Scientist: How does a nanobody grip a site where greasy side chains sit among charged ones, on strands whose backbone also needs hydrogen-bond partners? That is the problem posed by this WYL domain-containing protein from Bacillaceae.

The target sequence is: MPFLFDASQNDGVILEIIYEAKGGVLSQRRIRIKSYNDKHFIAFCLERKQTRMFRIDRLLSIAPIKHAK

The starting nanobody is: QVQLVESGGGLVQAGGSLRLSCAASGRTFSIAIMGWFRQAPGKEREIVGAIDVGSGKAYYADSVRGRVTISRDYAQNTVYLQMNSLKPEDTAVYYCAAAELISSGGGGRLFRFAYWGQGTQVTVSS

Backbone model:
């Protein structure tokens, strides 16, 4: 999904993701993408105020929140 | 176009159990992921859990792990949320949602929850 990743990286669009963390536990987070490749993305997590790497294959859902920088 | 209808909500005492149902109709052949969300008064909507409809594999938010079970009846296009050991903080409107595929290729398939039911109220009294 390069469009949403690019919108977040380039235009500051905040994304809401539902992500499968270790042990099959779902997390719901608001993020801003810093960079990505074909397997991972690096994003700033708004609630935790931390940057973290995520696996794209563990992303259950992704949607924009309609905010720009 | 997909329609989702939740049922099974109601008033229950703390420690009790409740089973919610979500019936899907319409163009359901493309639905691979269904989810349960809830929203308490004054709070943001949060994920409760999700299920891969094809495999039956279910996933849960940490706040409800060990107390809820999601299952499906593939033939009936219905997903269930069984809630046990209910607490007053579980009081919320519960929504069923279905995800559509928005991208495939690269590192996998991406989904967005695009279809939502009207919600069913669950109230847990102390």
């Amino acid at each position: 999904m390069p469009f949403l990743f690019d919108a977040s990286q380039n235009d500051g669009v905040i994304l809401e993701i539902i992500y499968e963390a270790k042990g099959g536990v779902l997390s719901q987070r608001r993020i801003r993408i810093k960079s990505y490749n074909d397997k991972h993305f690096i994003a700033f997590c708004l609630e935790r105020k931390q940057t973290r790497m995520f696996r794209i294959d563990r992303l259950l859902s992704i949607a924009p929140i309609k905010h720009a920088k | 176009q997909v329609q989702l209808v939740e049922s099974g909500g109601g008033l229950v005492q703390a420690g009790g159990s409740l089973r919610l149902s979500c019936a899907a109709s319409g163009r359901t052949f493309s639905i691979a992921i269904m989810g349960w969300f809830r929203q308490a008064p004054g709070k943001e909507r949060e994920i409760v859990g999700a299920i891969d409809v094809g495999s039956g594999k279910a996933y849960y938010a940490d706040s409800v792990r060990g107390r809820v079970t999601i299952s499906r009846d593939y033939a009936q296009n219905t997903v269930y949320l069984q809630m046990n050991s209910l607490k007053p903080e579980d009081t919320a409107v519960y929504y069923c949602a279905a995800a559509e595929l928005i991208s495939s290729g690269g590192g996998g398939r991406l989904f967005r929850f695009a279809y939502w039911g009207q919600g069913t109220q669950v109230t847990v009294s102390s």

Colleague: All structures and outcomes here are computed, not measured. Numbering runs sequentially along each chain, not by an antibody scheme. Initially, the binder's framework residues R45, I47 and Y60 hydrogen-bond to the target's Q28 and L26, while CDR3 lies along target residues L59 to A63. Each trial changes the binder and is compared with the reference, the best design so far.

Scientist: Where does I33T with G107K land relative to the starting design?

Colleague: Below it, by prediction. In CDR1, I33 packs against the target's L60, a contact the smaller, polar threonine loses. In CDR3, G107 grazes the target's D38 and I56, but lysine finds no steady partner.

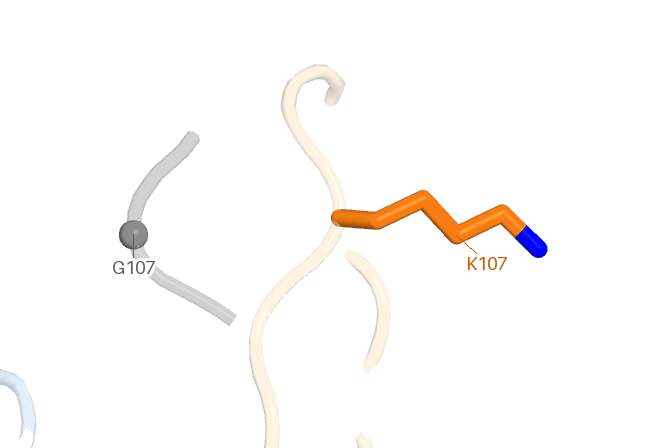
G107K, with the old binder overlaid on the new pose and no target residue near enough to draw; close-ups show old side chains gray, new ones orange and target residues blue. These views use one predicted model apiece and draw its polar contacts as dashes; the text counts only contacts that most of the models share.

Scientist: Is binding lost with R112Y and F113Y?

Colleague: Yes, predicted binding declines sharply. These CDR3 residues originally rest on the target's A63 and S61, respectively. The double tyrosine has no reliable pose, so contacts cannot explain the drop.

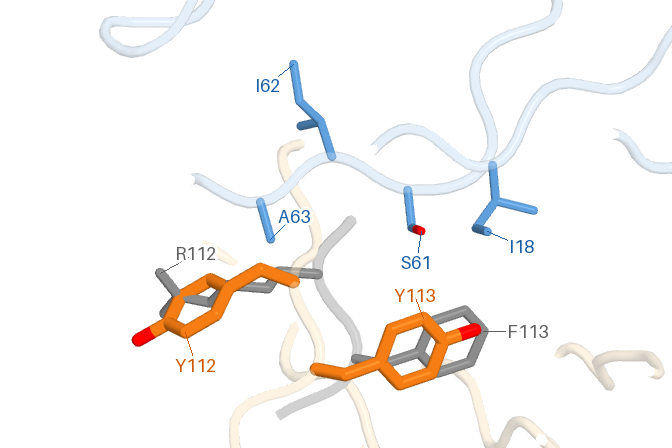
R112Y and F113Y, with target residues I18, S61, I62 and A63.

Scientist: Do F111Y and F113V weaken or strengthen binding?

Colleague: They are predicted to weaken it greatly. In the reference, F111 pairs its backbone with the target's I62, and F113 lies against S61. The variant cannot be placed confidently, and either change could be responsible.

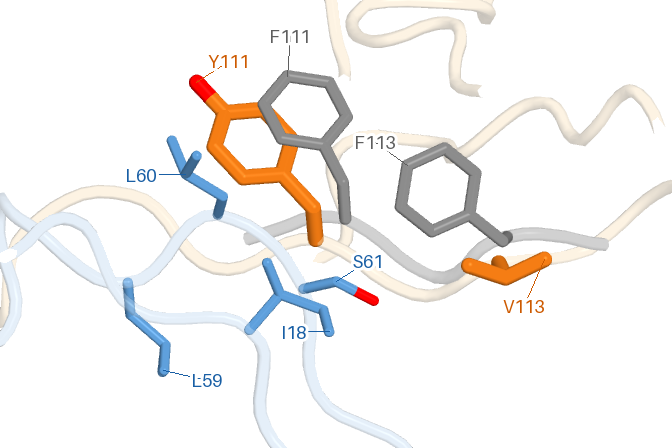
F111Y and F113V, with target residues I18, L59, L60 and S61.

Scientist: Where do S103V and L110F in CDR3 land?

Colleague: Below the reference, as modelled. Position 103 has no steady partner either way. L110 packs on the target's L59 and I62, and phenylalanine also reaches P2, F5 and I56. That wider hydrophobic contact leaves the decline unexplained.

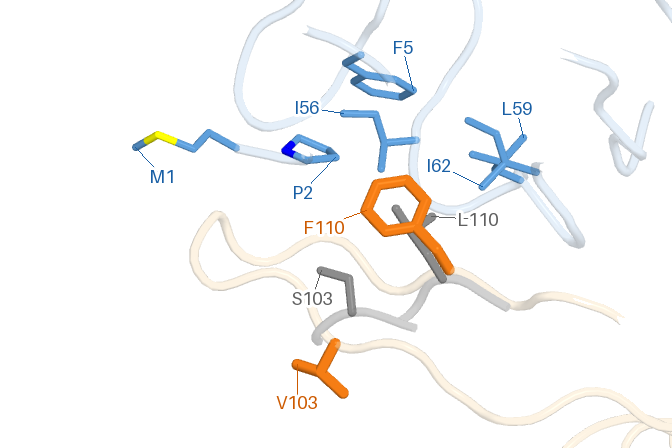
L110F and S103V, with target residues M1, P2, F5, I56, L59 and I62.

Scientist: Is binding lost with S103N and L110T?

Colleague: Yes, computed binding declines. N103 stays unengaged, and the pose changes: T110 leaves the target's L59 and I62 and merely brushes V25 to S27 and R48. Threonine may be too small and polar to hold leucine's place.

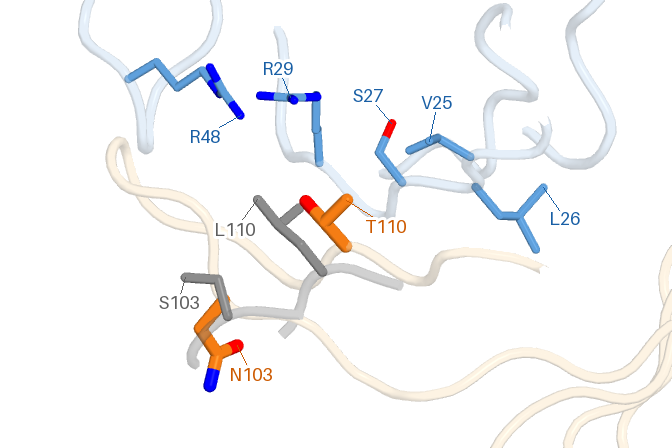
L110T and S103N, with the old binder overlaid on the new pose, near target residues V25, L26, S27, R29 and R48.

Scientist: Do Y59H and G107Y weaken or strengthen binding?

Colleague: They strengthen it in the prediction, and this variant becomes the reference. In CDR2, histidine keeps tyrosine's packing on the target's E20 and L26 and adds G24. Y107 covers the target's M1, P2, D38 and I56, plausibly burying surface that glycine cannot. The pair wins despite the binder's K57 losing its salt bridge to E20, and its I47 losing touch with L26.

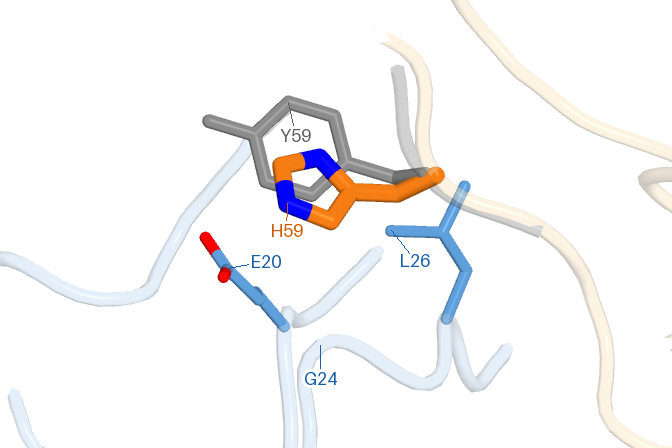
Y59H, with target residues E20, G24 and L26.

Scientist: Where does Y107D with F111Y land?

Colleague: Below the new reference, by prediction. Y111 keeps the backbone bond to the target's I62, but aspartate gives up all of Y107's packing. A short, negative side chain probably suits neither the greasy patch nor the target's acidic D38.

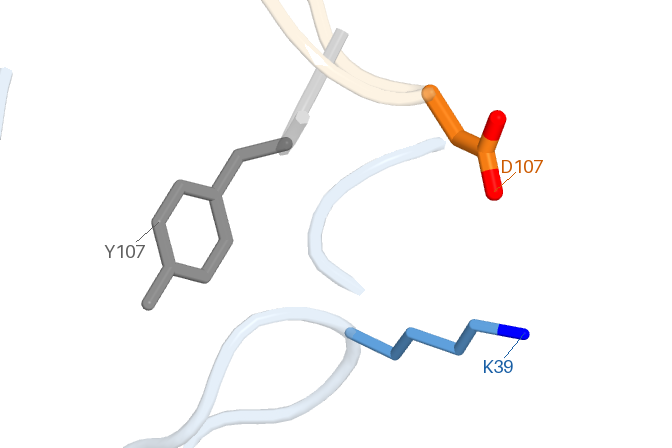
Y107D, with the old binder overlaid on the new pose, near target residue K39.

Scientist: Is binding lost with L110I and F111V?

Colleague: No, predicted binding is gained, and both changes carry forward. I110 keeps leucine's contact with the target's M1 and L59, trading I62 for S61. V111 retains the backbone bond to I62, adds another to L60, and packs on L60 and S61. Both new residues are beta-branched, which favors an extended backbone and may help strand pairing.

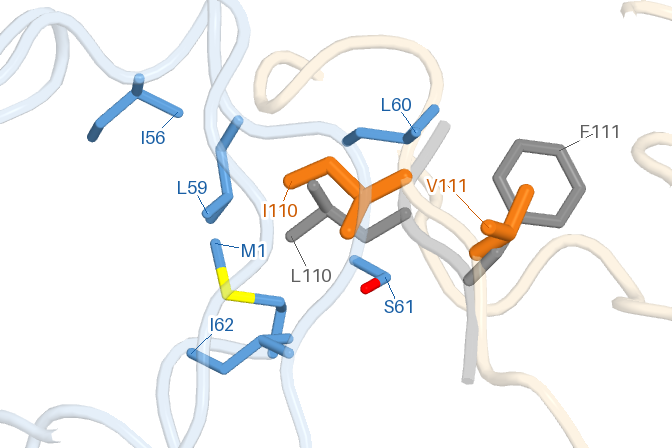
L110I and F111V, with target residues M1, I56 and L59 to I62.

Scientist: Do I110Y and F113M weaken or strengthen binding?

Colleague: They weaken it substantially, as computed. The changes replace I110, seated on the target's M1, L59 and S61, and the F113 ring, seated on I18 and S61. No trustworthy pose emerges to show which matters more.

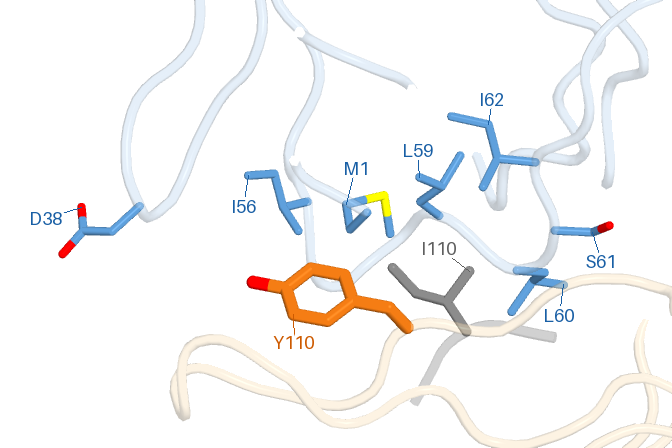
I110Y, with target residues including M1, L59 and S61.

Scientist: Where do I110F and R112Y land?

Colleague: Far below the reference, in the prediction. R112 only skims the target's I62, whereas I110 is well packed. A ring might crowd that seat, but the variant's placement is too uncertain to tell.

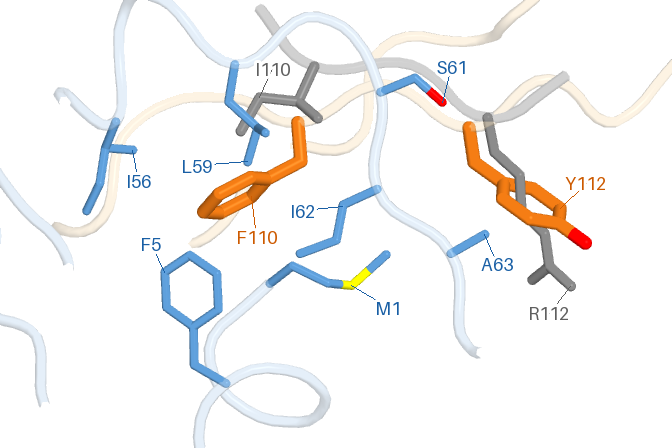
I110F and R112Y, with target residues including M1, L59, S61 and I62.

Scientist: Is binding lost with I102Y and V111I?

Colleague: Yes, modelled binding falls steeply. I102, also in CDR3, just touches the target's I62, while V111 pairs with that strand. Isoleucine is beta-branched too, so branching alone guarantees nothing, although the tyrosine could be at fault. There is no dependable pose to inspect.

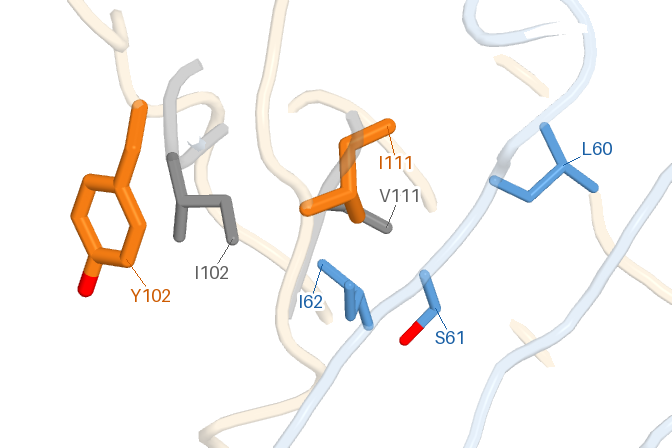
V111I and I102Y, with target residues L60, S61 and I62.

Scientist: Do I33L and Y107M weaken or strengthen binding?

Colleague: They are expected to weaken it. Leucine preserves the packing on the target's L60. Methionine holds I56 but lets go of M1 and P2, suggesting that a flexible chain covers this patch less well than a flat ring.

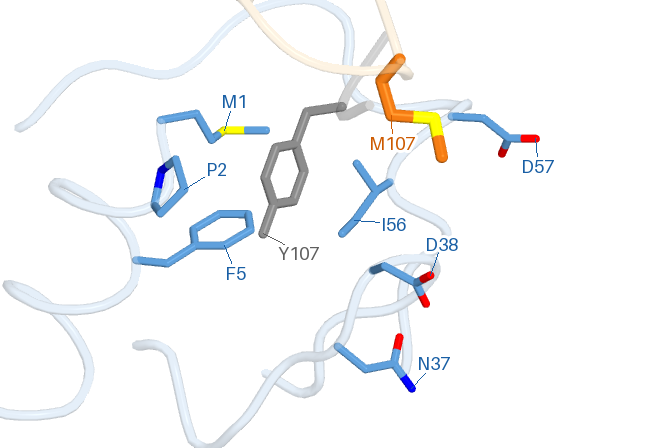
Y107M, with target residues including M1, P2, D38 and I56.

Scientist: Where do I102L and I110L land?

Colleague: Far below the reference, as computed. L102 loses its slight touch on the target's I62, while L110 adds L60 and I62 to isoleucine's partners. Elsewhere, the binder's I33 leaves L60, its V111 stops packing on S61, and its H59 loses a hydrogen bond to G24's backbone. Local gains may come at the wider interface's expense.

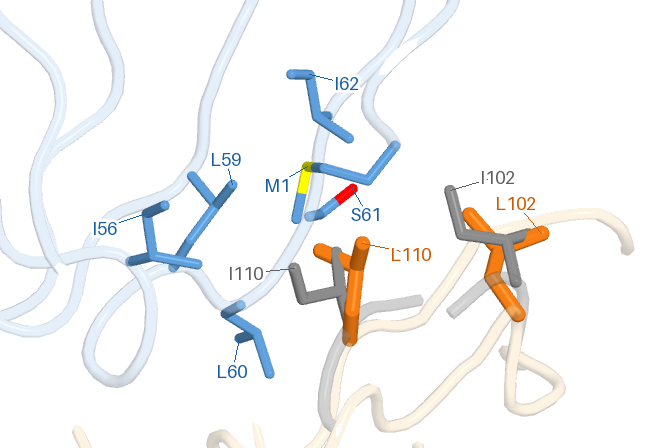
I110L and I102L, with target residues M1, I56 and L59 to I62.

Scientist: Is binding lost with A50V and V111W?

Colleague: Yes, predicted binding declines. In CDR2, V50 packs on the target's L26 and L60, which alanine hardly reaches. W111 keeps valine's backbone bonds, but both it and I110 stop packing on the target's S61, and the binder's I33 leaves L60. The added bulk may disturb the fit.

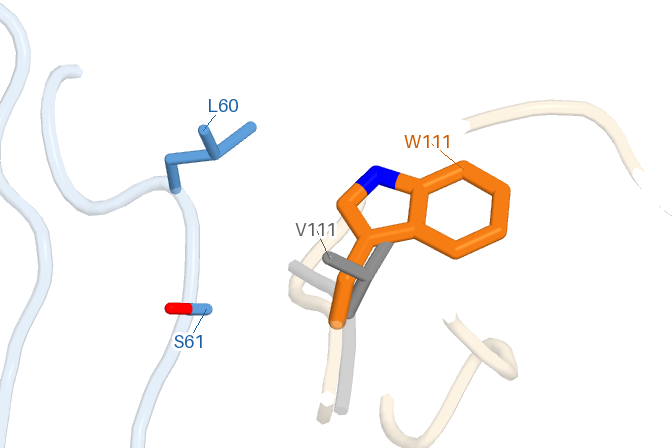
V111W, with target residues L60 and S61.

Scientist: Do I31T and F113W weaken or strengthen binding?

Colleague: They strengthen it, as modelled, making this the reference. Position 31, in CDR1, has no steady target contact before or after. W113 keeps phenylalanine's packing on the target's I18 and S61 and adds a hydrogen bond to S61, though the binder's I33 leaves L60. Tryptophan's broad ring and NH donor plausibly suit this mixed surface, but its effect is not isolated.

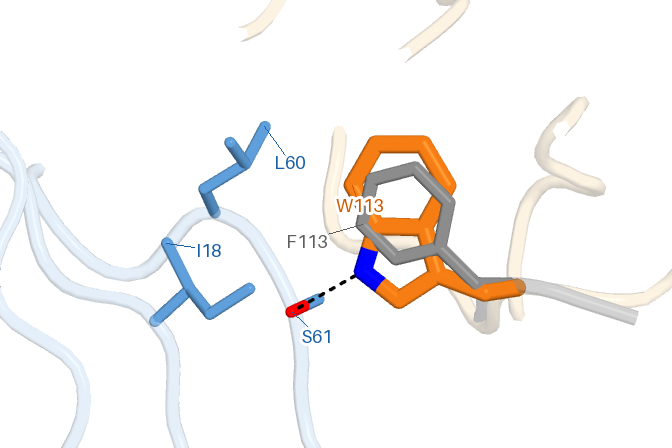
F113W, with target residues I18, L60 and S61.

Scientist: Where do S104V and R109L in CDR3 land?

Colleague: Far below the reference, by prediction. V104 firms up serine's faint contact with the target's M1, but L109 loses arginine's light touch on L59 and L60. The binder's I110 also leaves L59, and its V111 loses the backbone bond to I62, suggesting that the loop slips along the strand.

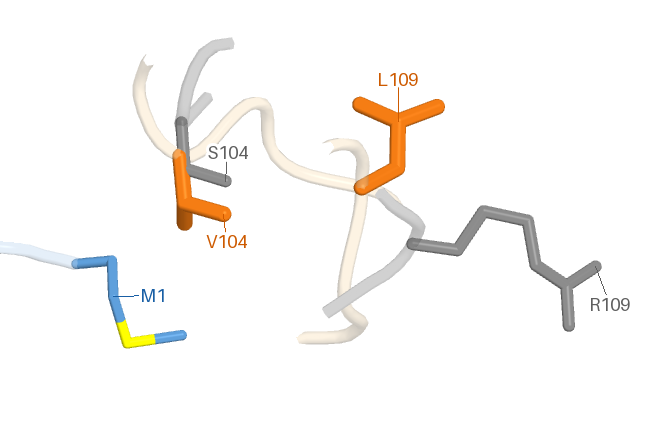
S104V and R109L, with target residue M1.

Scientist: Which design is best overall?

Colleague: The one combining I31T, Y59H, G107Y, L110I, F111V and F113W. Its predicted binding is far better than the start's, and its modelled interface is confident.

Its sequence is: QVQLVESGGGLVQAGGSLRLSCAASGRTFSTAIMGWFRQAPGKEREIVGAIDVGSGKAHYADSVRGRVTISRDYAQNTVYLQMNSLKPEDTAVYYCAAAELISSGGYGRIVRWAYWGQGTQVTVSS

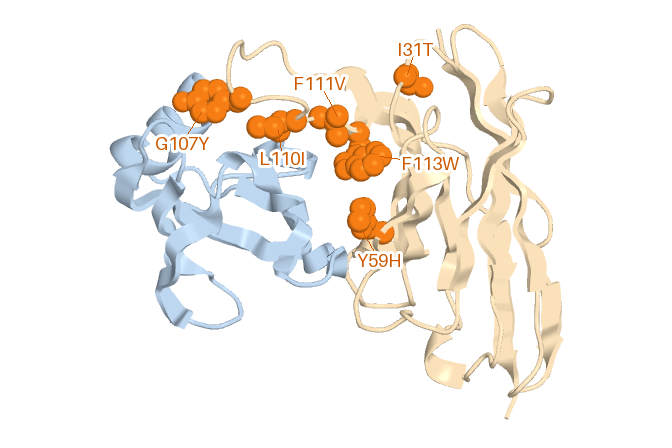
The final complex, with the target pale blue, the binder pale orange and side chains that differ from the start as orange spheres.

Scientist: What does this target want from a binder?

Colleague: The predictions favor backbone pairing supported by well-fitted hydrophobic packing. In CDR3, that means an aromatic ring at 107 over the target's M1, P2 and I56, isoleucine at 110 against L59, compact valine at 111 pairing with L60 and I62, and tryptophan at 113 over I18 and S61. H59 packs on the target's L26 and hydrogen-bonds to G24. The framework keeps its hydrogen bonds to the target's L26 and Q28, plus the salt bridge from binder E44 to target R30.

The predictions disfavor variants with charge at 107, rings or threonine at 110, tyrosine at 112, or substitutions at 102. Because every trial pairs two changes, these preferences remain inferences. Above all, avoid adding local contact at the cost of CDR3's fit along the target strand.